A tyrosine on a helix, close to a strand rich in valine and isoleucine, marks the binding site on this HAD family phosphatase from Bacillota. The binder is a 71-residue minibinder. All structures and outcomes here are computed, and experiments might show something different.

Target sequence: MNNESEIKLVALDMDGTLTQHRTKLEEKNKLILQQICNKYKAVIIGAGTCRRIYEQLDHFNIDIIGNYGMQQSTVSKIDGKDVLVIIKNIIVNTDKKMIEDKINKIRKITGYTKFQGESVEFHESGAITFPLLGTKANINEKLKFDPDRKKRRGIYDIVKNEFSDFTVFIGGSSSFYIVPKDFNKYVALKEYANNLGIDSDNIIYFGDDYGKGGNDEHIYKSEIRFVKVDDYNKFQDYAKILL

Starting binder sequence: MSDSPVPFEVLAVDPETGRLRARAYDPDKSEEPLEYDNENFGITFDKKENLFTVKIGNHTVLVWVPKEDDR

The binder's sixth strand pairs with the target's strand through backbone hydrogen bonds, Leu62 to target Ile86 and Trp64 to target Leu84. Trp64 also packs against that tyrosine, target Tyr54, and against target Arg51 and Glu55. Each trial alters the best design so far, initially the starting binder.

Trial 1 changes Glu49 to Trp, Leu62 to His and Val63 to Phe. Glu49, in a loop, forms a salt bridge and hydrogen bond with target Arg51; Leu62 grips target Ile86, and Val63 packs on target Val83 and Val85. The binder with these changes is predicted to underperform the starting design badly. It has no reliable bound position. Lost charge pairing or crowding by the rings could be responsible.

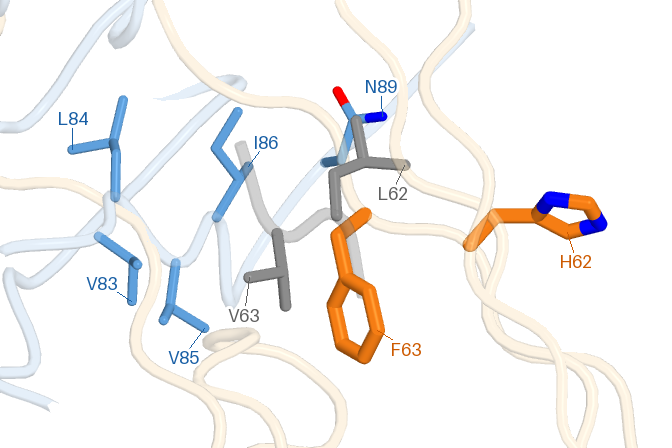
Leu62 to His and Val63 to Phe, overlaid on the earlier pose near target Val83 to Ile86, with old side chains gray, new ones orange and target residues blue. These views use one predicted model apiece and draw its polar contacts as dashes; the discussion ignores those that don't recur across predictions.

Trial 2 changes Ser4 to Gly, Val61 to Ile and Pro66 to Ile. Ser4 grazes target Glu191, Val61 grazes target Val85 and Ile86, and Pro66, just past the sixth strand, rests on target His59. With these in place, predicted binding is far weaker. The complex is too uncertain to reveal a cause.

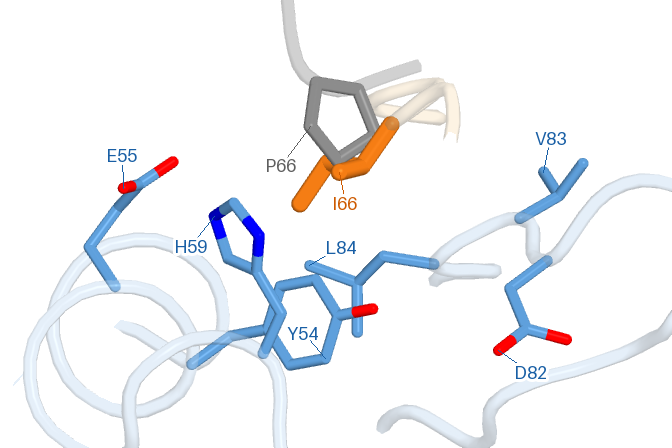
Pro66 to Ile, with target Tyr54, His59 and Asp82 nearby.

Trial 3 changes Val6 to Pro, Leu11 to Met and Thr60 to Ile. Val6 shares a backbone hydrogen bond with target Ile87; Leu11 brushes target Ile78, and Thr60 brushes target Ile86 and Asn89. Of the two designs, the starting one is predicted to bind much better. The variant finds no dependable placement. Proline, lacking an amide hydrogen, may disturb the pairing at position 6.

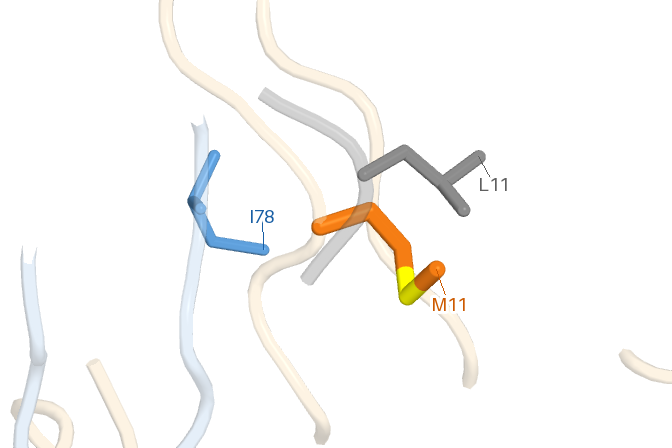
Leu11 to Met, overlaid on the earlier pose beside target Ile78.

Trial 4 changes Glu35 to Gln and Pro66 to Val. Glu35, in the third strand, has no steady target contact, while Pro66 touches target His59. The variant loses much of its predicted affinity. Its position is unresolved, and the contacts offer no explanation.

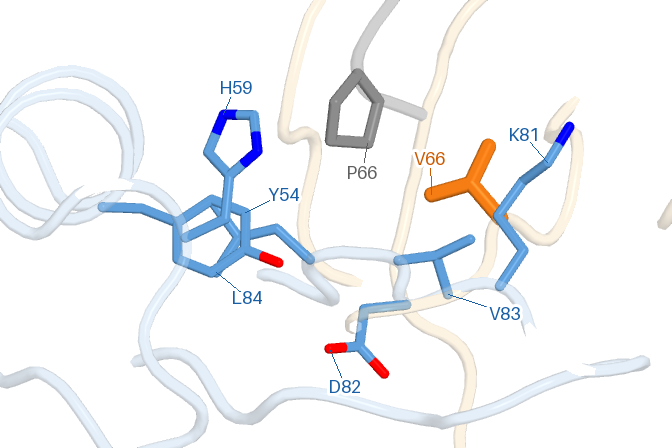
Pro66 to Val, overlaid on the earlier pose near target Tyr54, His59 and Asp82.

Trial 5 changes Val10 to Pro and Pro66 to Val. Val10, in the first strand, packs on target Ile78, and Pro66 on target His59. This binder is predicted to fall far short of the starting design. No convincing complex emerges, possibly because proline interrupts a strand's hydrogen bonding.

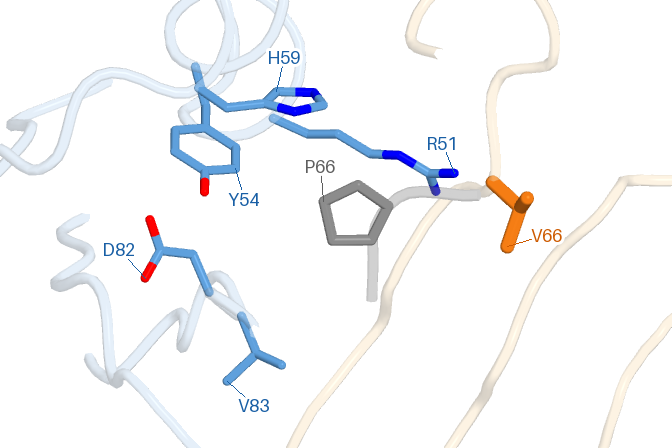
Pro66 to Val, overlaid on the earlier pose near target Arg51, Tyr54 and His59.

Trial 6 changes Tyr36 to Val and Pro66 to Val. Tyr36, in the third strand, has no lasting target contact; Pro66 lies against target His59. With both in place, predicted binding is stronger, and the pair is carried forward. Val36 stays clear of the target, but Val66 packs on target Tyr54, His59 and Asp82 and forms a backbone hydrogen bond with Asp82. Binder Pro15 and Val65 also gain packing on target Lys81.

Valine supplies the amide hydrogen that proline lacks, which may extend the strand pairing. Yet Val66 also appears in trials 4 and 5, so its value seems to depend on its companions. Val36 may help indirectly through the fold.

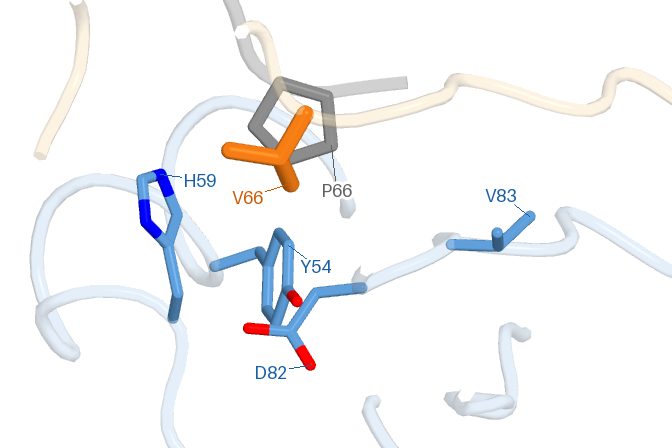
Pro66 to Val among target Tyr54, His59, Asp82 and Val83.

Trial 7 changes Val10 to Pro and Asp37 to Thr. Val10 packs on target Ile78, while Asp37 is a loop residue without steady contact. Of the two, the best design so far is by far the better predicted binder. The variant cannot be placed reliably, and a proline within the first strand is again a suspect.

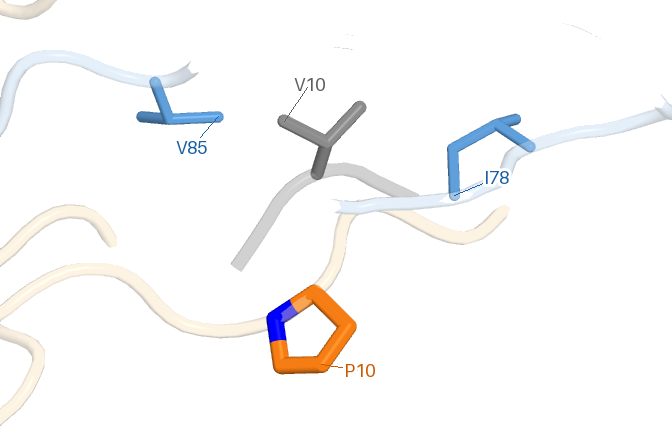
Val10 to Pro, overlaid on the earlier pose near target Ile78 and Val85.

Trial 8 changes Phe8 to Ile, Val61 to Phe and Leu62 to Phe. Phe8, in the first strand, covers target Val85; Val61 skims target Val85 and Ile86, and Leu62 holds Ile86. The variant loses predicted affinity heavily. Its binding mode is uncertain. All three positions stay hydrophobic, suggesting that shape matters too.

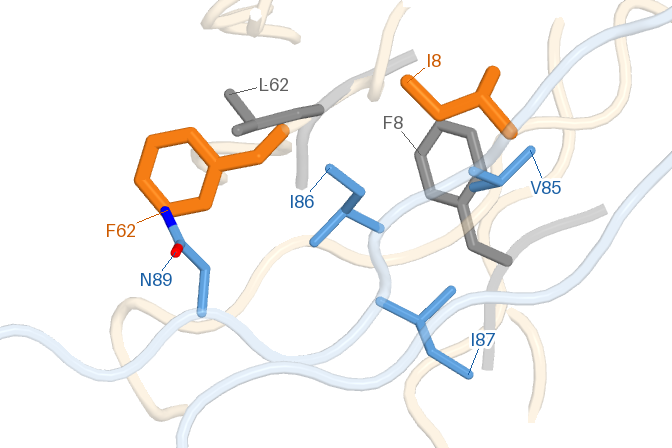
Leu62 to Phe and Phe8 to Ile, overlaid on the earlier pose near target Val85, Ile86 and Ile87.

Trial 9 changes Val6 to Ile, Phe8 to Asn and Asp70 to Gly. Val6 pairs with target Ile87, Phe8 packs on target Val85, and Asp70, in the tail, grazes target His59. This binder is expected to underperform the best design so far by a wide margin. No trustworthy pose results. Polar asparagine would cover a valine poorly, though the other changes may contribute.

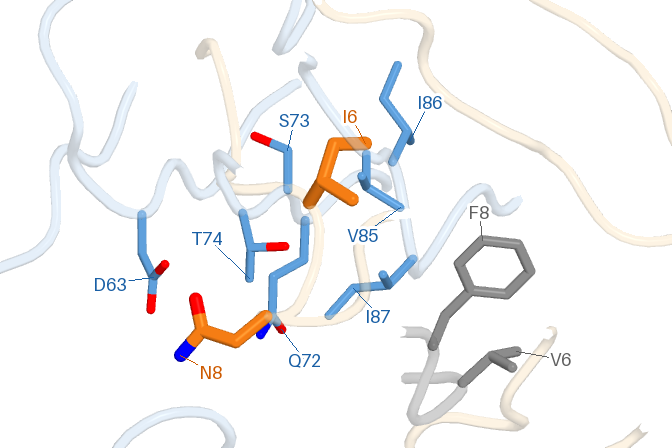
Phe8 to Asn and Val6 to Ile, overlaid on the earlier pose near target Gln72, Val85 and Ile87.

Trial 10 changes Pro15 to Phe and Arg71 to Lys. Pro15, in a loop, packs on target Lys81, and Arg71 lightly touches target His59. With these in place, modelled binding is weaker. Phe15 still meets Lys81 and Lys71 just reaches target Asp82, but binder Val65 loses its packing on Lys81. The larger ring may shift that lysine away.

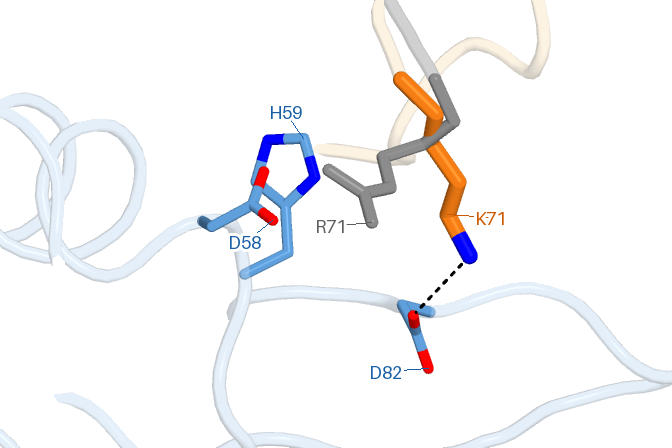
Arg71 to Lys near target Asp58, His59 and Asp82.

Trial 11 changes Val10 to Pro, Lys29 to Ala and Val66 back to Pro. Val10 touches target Ile78, Lys29 has no steady partner, and Val66 contacts target Tyr54, His59 and Asp82. The predicted comparison strongly favors the best design so far. The variant has no settled pose; either proline could disrupt backbone hydrogen bonding.

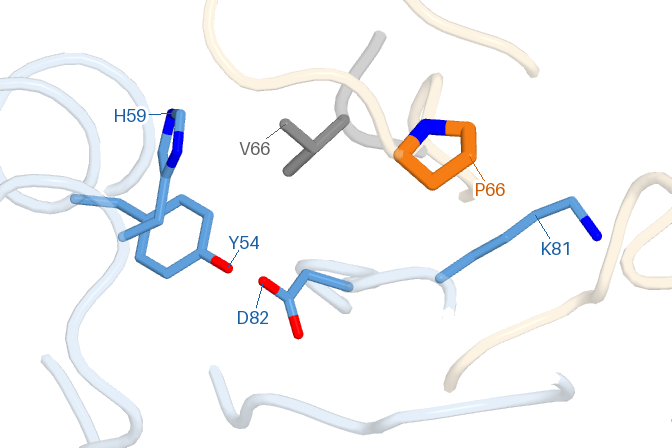
Val66 to Pro, overlaid on the earlier pose near target Tyr54, His59 and Asp82.

Trial 12 changes Leu11 to Val and Ala12 to Lys, two first-strand residues that only brush target Ile78. The variant suffers a large loss of predicted affinity. It docks without confidence, which such faint contacts do not explain.

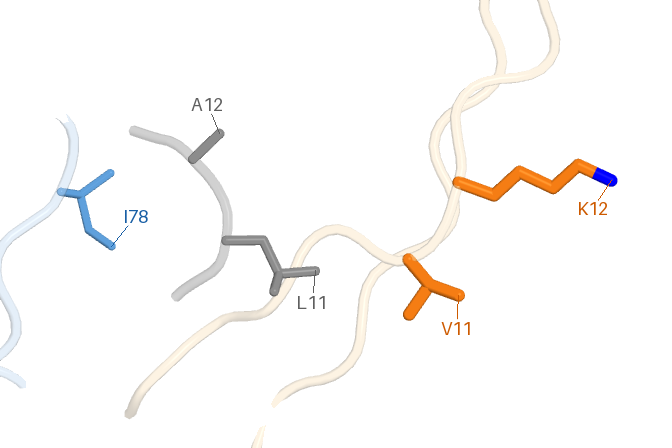
Leu11 to Val and Ala12 to Lys, overlaid on the earlier pose beside target Ile78.

Trial 13 changes Pro5 to Phe and Leu62 to Ile. Pro5, in the N-terminal loop, packs on target Gln72 and Ile87, and Leu62 bonds and packs with target Ile86. This binder is predicted to trail the best design so far badly. Ile62 keeps both interactions, but Phe5 lies on target Asn195 instead. Binder Val6 loses its hydrogen bond to Ile87, and Pro15 its packing on target Lys81. The ring may draw the loop out of position.

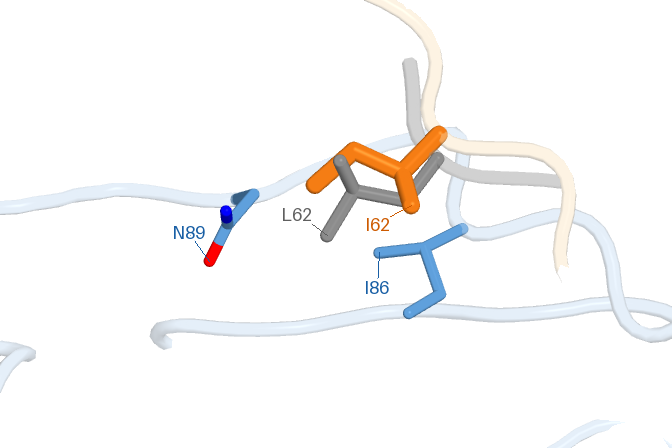
Leu62 to Ile beside target Ile86 and Asn89.

Trial 14 changes Ser4 to Lys, Gly42 to Pro and Lys48 to Asp, all loop residues without steady target contact. With these in place, predicted binding is stronger, and all three are carried forward. Lys4 merely grazes target Ile87 and the others stay clear, so contacts do not account for the gain. Pro42 might stiffen its loop, but it is not tested alone.

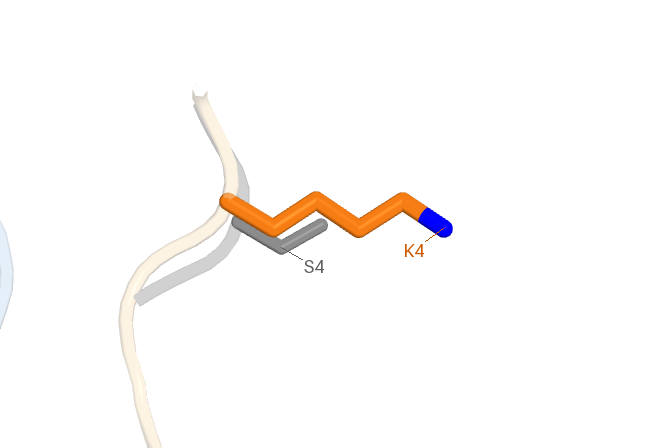
Ser4 to Lys, with no target residue close enough to draw.

Trial 15 changes Glu49 to Lys and Leu62 to Met. Glu49 forms a salt bridge with target Arg51, and Leu62 holds target Ile86. Neither the variant nor the best design so far is the clearly better predicted binder, so the changes are not kept. Lys49 gives up the bridge, while flexible Met62 preserves the hydrogen bond and packing with Ile86 and also reaches target Asn89. The bridge may be dispensable, or the added packing may offset its loss.

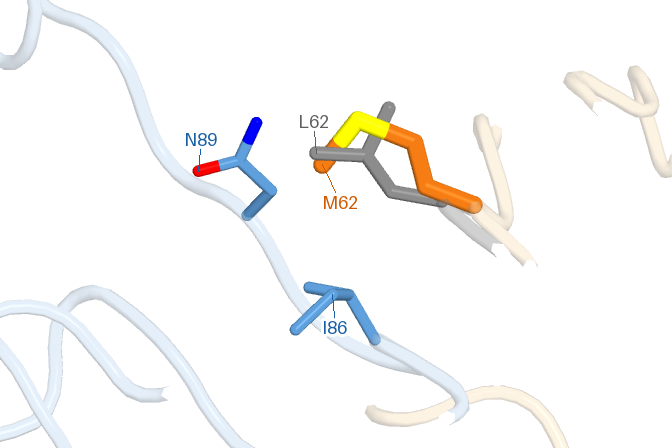
Leu62 to Met beside target Ile86 and Asn89.

The best design overall comes from trial 14 and carries Lys4, Val36, Pro42, Asp48 and Val66. It is predicted to bind far better than the starting design, with a confidently modelled interface.

Final binder sequence: MSDKPVPFEVLAVDPETGRLRARAYDPDKSEEPLEVDNENFPITFDKDENLFTVKIGNHTVLVWVVKEDDR

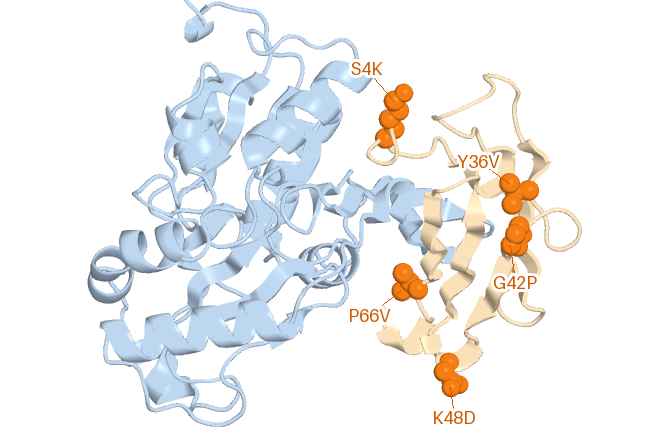
The whole final complex, with the target pale blue, the binder pale orange and the changed side chains as orange spheres.

The predictions favor a binder that pairs its backbone with the target's strand, through positions 6, 62, 64 and 66 to target Ile87, Ile86, Leu84 and Asp82, respectively. Hydrophobic side chains cover this pairing: leucine or perhaps methionine at 62, Phe8 and Val63 on target Val85, and Val10 and Val13 on target Ile78. Trp64, never varied, spans the strand and the helix at target Tyr54, joined by Val66, which is favored in company with Val36. Compact prolines suit binder positions 5 and 15. At the edges, binder Glu49 and Arg71 pair with target Arg51 and Asp82, although the first bridge appears replaceable.

The predictions disfavor variants with proline at 6 or 10, new aromatic rings at 5, 15 or 61 to 63, or replacements for Phe8. Because every change comes with others, these cautions are inferences from combinations.